# Review of a nanobody design against an ABM domain-containing protein

The starting design was a nanobody that sat across a strand and the neighbouring helices of its target, an ABM domain-containing protein from Actinomycetes. The structures and binding effects described here, however plausible, were computed and not measured.

Target sequence: MKVMTEVSAIVEPGQEADLLDGFRRLLAEPRPDGLERTELLRGRDGAWRVQTLWRDQVALDQMRAAPEPPAAPRLFRQVGADPVLEVFRVEASTTDET

Starting nanobody: QVQLQESGGGLVQAGGSLRLSCAASERNFSPVAMGWFRQAPGREREFLAQIDLWVPKTYYAESVKDRTTISRDNAKNTVYLEMNNLNADDTGIYFCAAGLSSRPGLKENYDYWGQGTQVTVSS

Computed backbone of the complex, before any changes:
Amino acid sequence: MKVMTEVSAIVEPGQEADLLDGFRRLLAEPRPDGLERTELLRGRDGAWRVQTLWRDQVALDQMRAAPEPPAAPRLFRQVGADPVLEVFRVEASTTDET
Amino acid sequence: QVQLQESGGGLVQAGGSLRLSCAASERNFSPVAMGWFRQAPGREREFLAQIDLWVPKTYYAESVKDRTTISRDNAKNTVYLEMNNLNADDTGIYFCAAGLSSRPGLKENYDYWGQGTQVTVSS
Repeated sequence: MKVMTEVSAIVEPGQEADLLDGFRRLLAEPRPDGLERTELLRGRDGAWRVQTLWRDQVALDQMRAAPEPPAAPRLFRQVGADPVLEVFRVEASTTDET
Repeated sequence: QVQLQESGGGLVQAGGSLRLSCAASERNFSPVAMGWFRQAPGREREFLAQIDLWVPKTYYAESVKDRTTISRDNAKNTVYLEMNNLNADDTGIYFCAAGLSSRPGLKENYDYWGQGTQVTVSS
């Protein structure tokens, strides 16, 4: 069963370019095993999110066990934001083969 | 589902300290945060503290922040609450809670709850 993580924060306008640059640098690094998709999303009024789709709970747990802090929360904190983390089980998807 | 078990409650002398622990079982979902609430007789559950499990961040209720510490061990899914300088108003049932969201403070932010452990402060 796939798992989605969402890391979200309000980011000051003067820090948004650094956030985007930081995310692009993360995309250039080796992809963690089991990371299927990750996106940086811009919303209204300074709201930003990183959504990441993981193959399963084991892949997410392995990322959590790594010696480095989780990348997405760290990205937001590096630009002075205070992120909220949420974890979702993917119960249904258009990519299901049913 | 996460299963939570509190321990360390009981009778404590006024002016003393408590140290509670909460063990969490492993599940398909790991919580992103764990916290503590308490409930005095006839009152609603009151937030005390939260520790985030993914980042080094803690939150404390203003009313207790000067005498309260939340911590965890490196084994994950086990958290501790220490509270000093206890008084009769600290008597109540103490609950461990865990969430799939790191938003602190409101009981609605937590998805799993322990059964609670009684703490009674005597003079």

Numbering runs sequentially along each chain and follows no antibody scheme. In CDR3, L100 and S102 formed backbone hydrogen bonds with target V87 and L85, while S101 lay against target E86 and R103 formed a salt bridge with it. In CDR2, W54 nestled among target T5, L60, M63, R64, P70 and L85, V55 met target P73, and K57 paired with target D82. CDR1 reached both strands and helix through F29 and S30. Each trial altered the template, meaning the best design up to that point, and was compared with it.

Trial 1. N28T replaced a CDR1 asparagine that only grazed target Q57. The variant brought no gain and no loss in predicted binding, and the template was unchanged. Threonine made no lasting contact with the target, so the original touch probably contributed little in this pose.

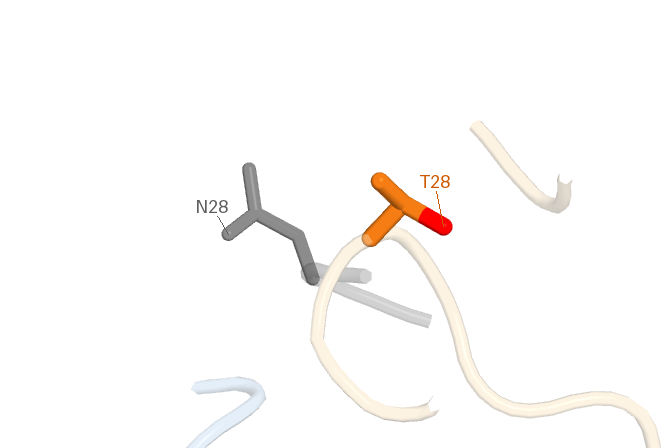
N28T, with the old binder laid onto the new pose and no target residue near enough to draw; close-ups show the old side chain in gray, the new one in orange and target residues in blue. Only one of the repeated predictions is pictured each time, with dashes for its possible hydrogen bonds; the text counts only contacts that most of the models share.

Trial 2. L100P changed the CDR3 residue whose backbone paired with target V87. Following this replacement, the target was predicted to be bound less well than by the template, which stayed. The V87 bond survived, and hydrogen bonds appeared from S101 to target E86 and from the S30 backbone to target R64. However, S30 lost target D61, and W54 lost target M63 and P70. Proline's constrained backbone may have shifted the binder enough to loosen the tryptophan.

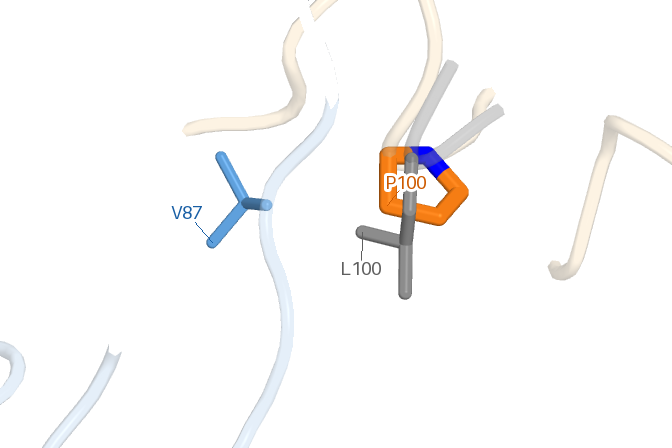
L100P beside target V87.

Trial 3. S30Y replaced the CDR1 serine that hydrogen-bonded to D61 and R64 on a target helix. The thing to know about S30Y is that it left the modelled interaction about as strong as before, so it was not adopted. Tyrosine rested against target D61, R64 and A65, and this packing may have offset the lost hydrogen bonds.

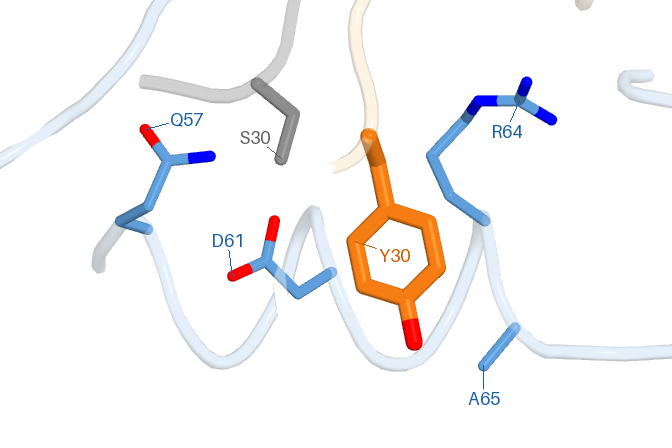
S30Y with target Q57, D61, R64 and A65.

Trial 4. P56E replaced a CDR2 proline that brushed target R77. Its predicted effect on binding was unfavorable, and the proline was retained. Glutamate might have paired with the arginine, but it formed no stable contact with the target. The loop probably gave up proline's rigidity and received nothing in return.

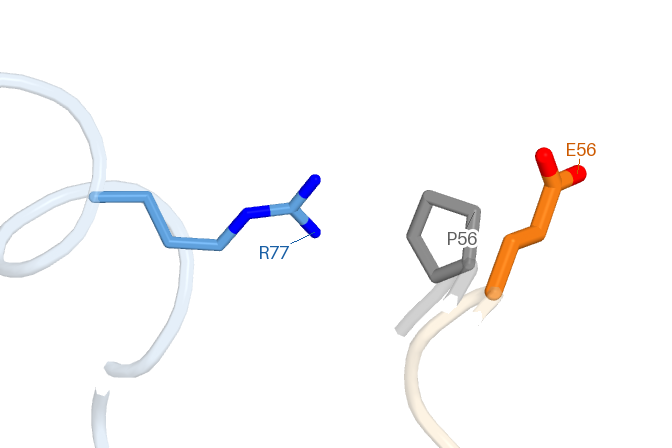
P56E near target R77.

Trial 5. S30T added a methyl group to the serine that bonded to target D61 and R64. Under S30T, the predicted interface became neither stronger nor weaker, and the template stood. Threonine made only glancing contact with target Q57, D61, R64 and V87. Together with trial 3, this suggested that the serine's hydrogen bonds were dispensable in the starting design.

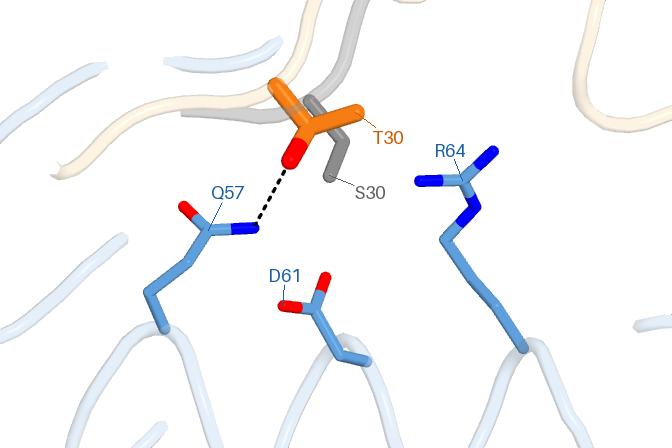
S30T with target Q57, D61 and R64.

Trial 6. S101D changed the CDR3 serine lying against target E86. Our model estimated that it greatly diminished binding, and it was discarded. The complex could not be modelled with confidence, so no new contacts could be described. A plausible cause was repulsion between the aspartate and target E86, right between the binder residues that paired with the target strand.

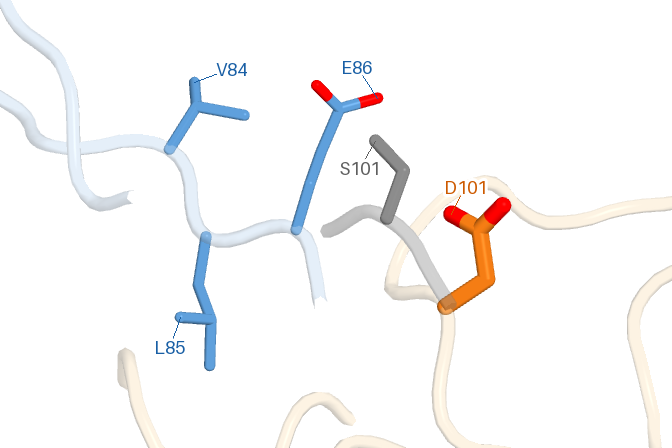
S101D with target V84, L85 and E86.

Trial 7. F29S removed the CDR1 aromatic ring that rested on V3 and V87 of the target's strands. The variant was predicted to bind better and became the template. Serine itself only skimmed target Q57, but E26 gained a salt bridge with target R64, and S30 gained a hydrogen bond to target Q57. Removing the ring probably let CDR1 settle more comfortably against the helix, at the price of some hydrophobic contact.

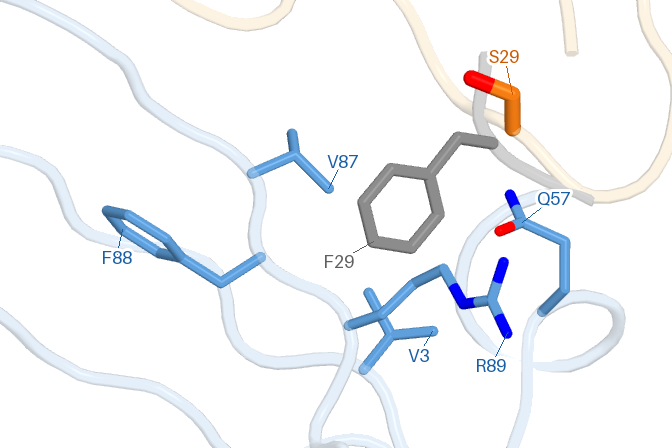
F29S with target V3, Q57, V87, F88 and R89.

Trial 8. P31I replaced a CDR1 proline in marginal contact with target R64. Following P31I, the target was expected to be bound better, and the new template carried F29S+P31I. Isoleucine had no persistent target contact, but S29 now lay against target L60 and hydrogen-bonded to target D61 through both backbone and side chain. The E26 salt bridge, the bond from S30 to target D61 and the contact of W54 with target T5 were lost. The benefit seemed indirect: without the proline, the loop may have been free to seat residue 29 on the helix.

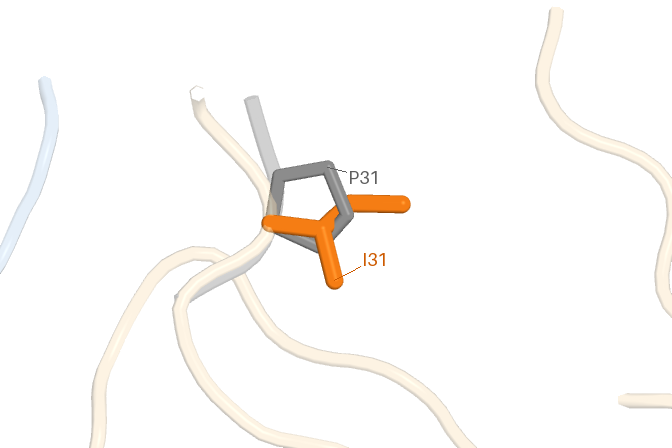
P31I, with no target residue close enough to be drawn.

Trial 9. P56E was tried on the new template, where the proline sat against target R77. The replacement weakened the predicted interaction and was set aside. As in trial 4, glutamate found no steady partner on the target, which suggested that the cost did not depend on the arrangement of CDR1.

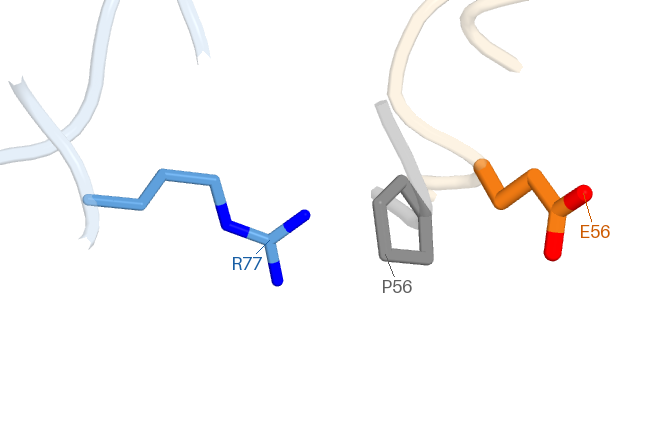
P56E near target R77, on the template carrying F29S+P31I.

Trial 10. P56D put a shorter acid in place of the same proline beside target R77. The computed effect on binding was unfavorable, and the template was unchanged. Aspartate also failed to hold any target contact. With neither acid forming a salt bridge, the proline's packing and its restraint on the loop appeared to be worth more than a nearby opposite charge.

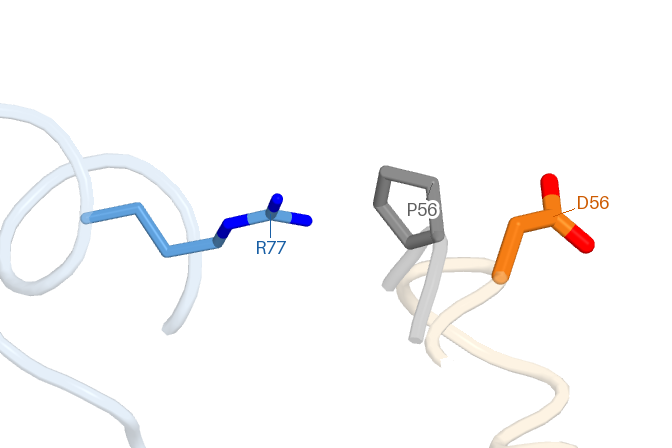
P56D near target R77.

Trial 11. V55L lengthened the CDR2 side chain that lay on target P73 and R77. Under V55L, the interface was predicted to become weaker, so valine stayed. Leucine touched the same target residues, and the contacts did not explain the difference. The more compact valine may simply have fitted better.

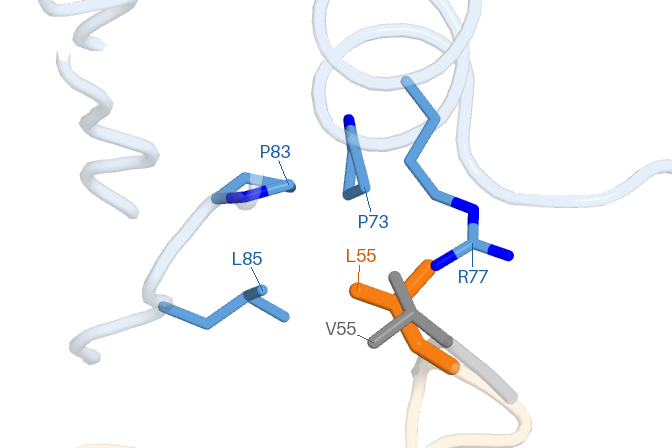
V55L with target P73, R77, P83 and L85.

Trial 12. S29F restored the phenylalanine, now alongside I31, in place of a serine that sat against target L60, D61 and R64 and hydrogen-bonded to D61. Our model estimated that this diminished binding, and it was not kept. The ring lay on target D61, R64 and A65, without the L60 contact or the hydrogen bonds. It was probably too bulky to let the loop lie close to the helix.

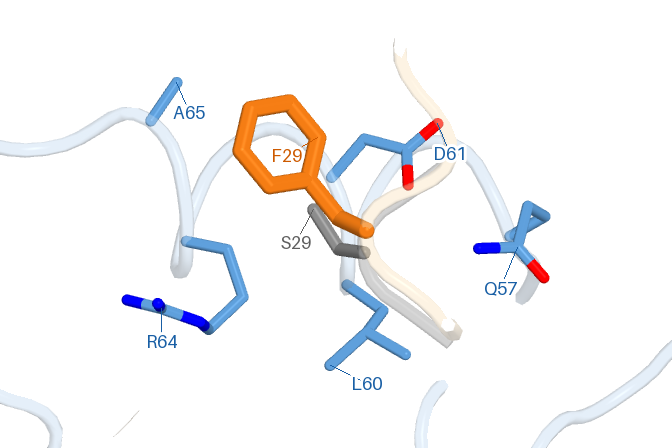
S29F with target Q57, L60, D61, R64 and A65.

Trial 13. S30L replaced a serine that by now hydrogen-bonded to target Q57 and touched target V87. The variant was predicted to bind far worse and was dropped. Leucine contacted target V3, Q57, V87 and R89, but the Q57 hydrogen bond disappeared, as did the backbone bond from L53 to target R64. Position 30 had accepted tyrosine in the starting design. In the rearranged loop it seemed to face a tighter space, where extra bulk could disturb CDR2 as well.

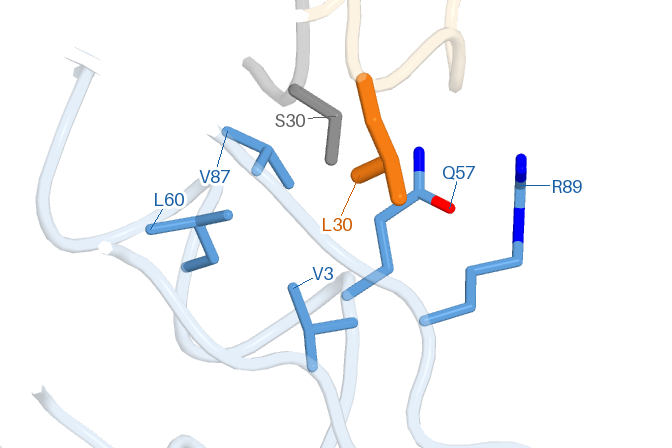
S30L with target V3, Q57, L60, V87 and R89.

Trial 14. S29A removed the hydroxyl from the serine that lay against target L60, D61 and R64 and bonded to D61 through side chain and backbone. Following S29A, the target was predicted to be bound better, and this became the template. Alanine preserved the packing and the backbone bond, giving up only the side-chain bond. A methyl group probably suited the space beside target L60 better than a hydroxyl, which is costly to strip of water.

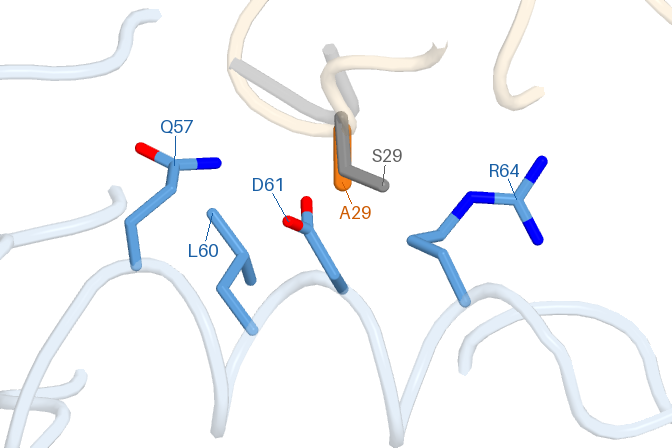
S29A with target Q57, L60, D61 and R64.

Trial 15. S30R placed a long, charged side chain where serine bonded to target Q57 and touched target V87. It weakened the modelled interaction and was not carried forward. Arginine kept both contacts and added packing on target V3 and Q57, so a hydrogen bond to Q57 was apparently not enough. As with leucine, size was the likely problem, and the positive charge of nearby target R89 may have added to it.

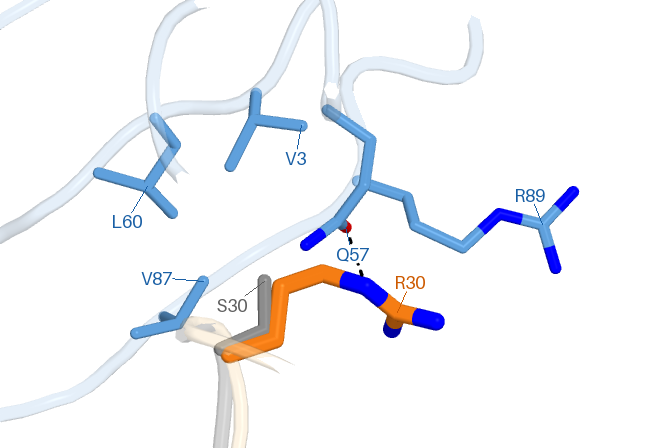
S30R with target V3, Q57, L60, V87 and R89.

Trial 16. A29R replaced the alanine that was tucked against target L60, D61 and R64, with its backbone bonded to D61. The predicted effect on binding was strongly unfavorable, and alanine was retained. Like phenylalanine in trial 12, arginine lay on target D61, R64 and A65 without the L60 contact or the backbone bond. N28 also lost a hydrogen bond to target Q57, and W54 lost target P73. The large side chain probably pushed CDR1 off the helix and unsettled CDR2.

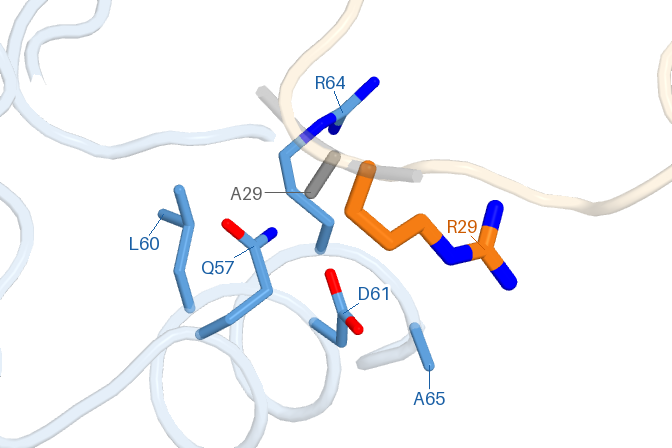
A29R with target Q57, L60, D61, R64 and A65.

The best design overall was the template from trial 14, which differed from the start by F29A+P31I. It was predicted to bind far better than the starting design, and its interface was modelled with confidence.

Final nanobody: QVQLQESGGGLVQAGGSLRLSCAASERNASIVAMGWFRQAPGREREFLAQIDLWVPKTYYAESVKDRTTISRDNAKNTVYLEMNNLNADDTGIYFCAAGLSSRPGLKENYDYWGQGTQVTVSS

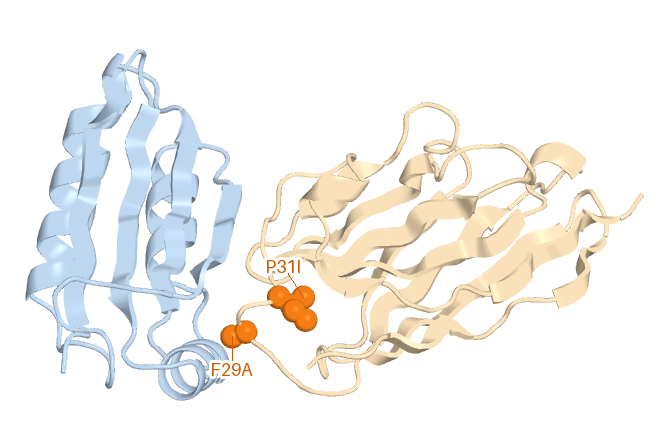
The whole final complex, with the target in pale blue, the binder in pale orange and the side chains that differ from the start as orange spheres.

Against this target, the predictions favored a close fit of CDR1 to the helix bearing Q57, L60, D61 and R64. That called for a very small residue at binder position 29, with alanine the best tried, and isoleucine over proline at 31. In this arrangement, serine suited position 30, where it joined N28 in bonding to target Q57. Larger side chains at 29 or 30 were disfavored once the loop had rearranged, even when they touched more of the target.

In CDR2, the favored design kept the large aromatic W54 against target L60, M63, R64, P70, P73 and L85, and the compact V55 and P56 against target R77. In CDR3, it kept the backbone pairing of L100 and S102 with target V87 and L85, with a small, neutral residue between them. Binder K57 and R103 supplied positive charges for target D82 and E86, although neither they nor W54 and S102 were tested by replacement. The predictions argued against leucine at binder position 55, acids at 56, proline at 100 and, especially, aspartate at 101 beside target E86.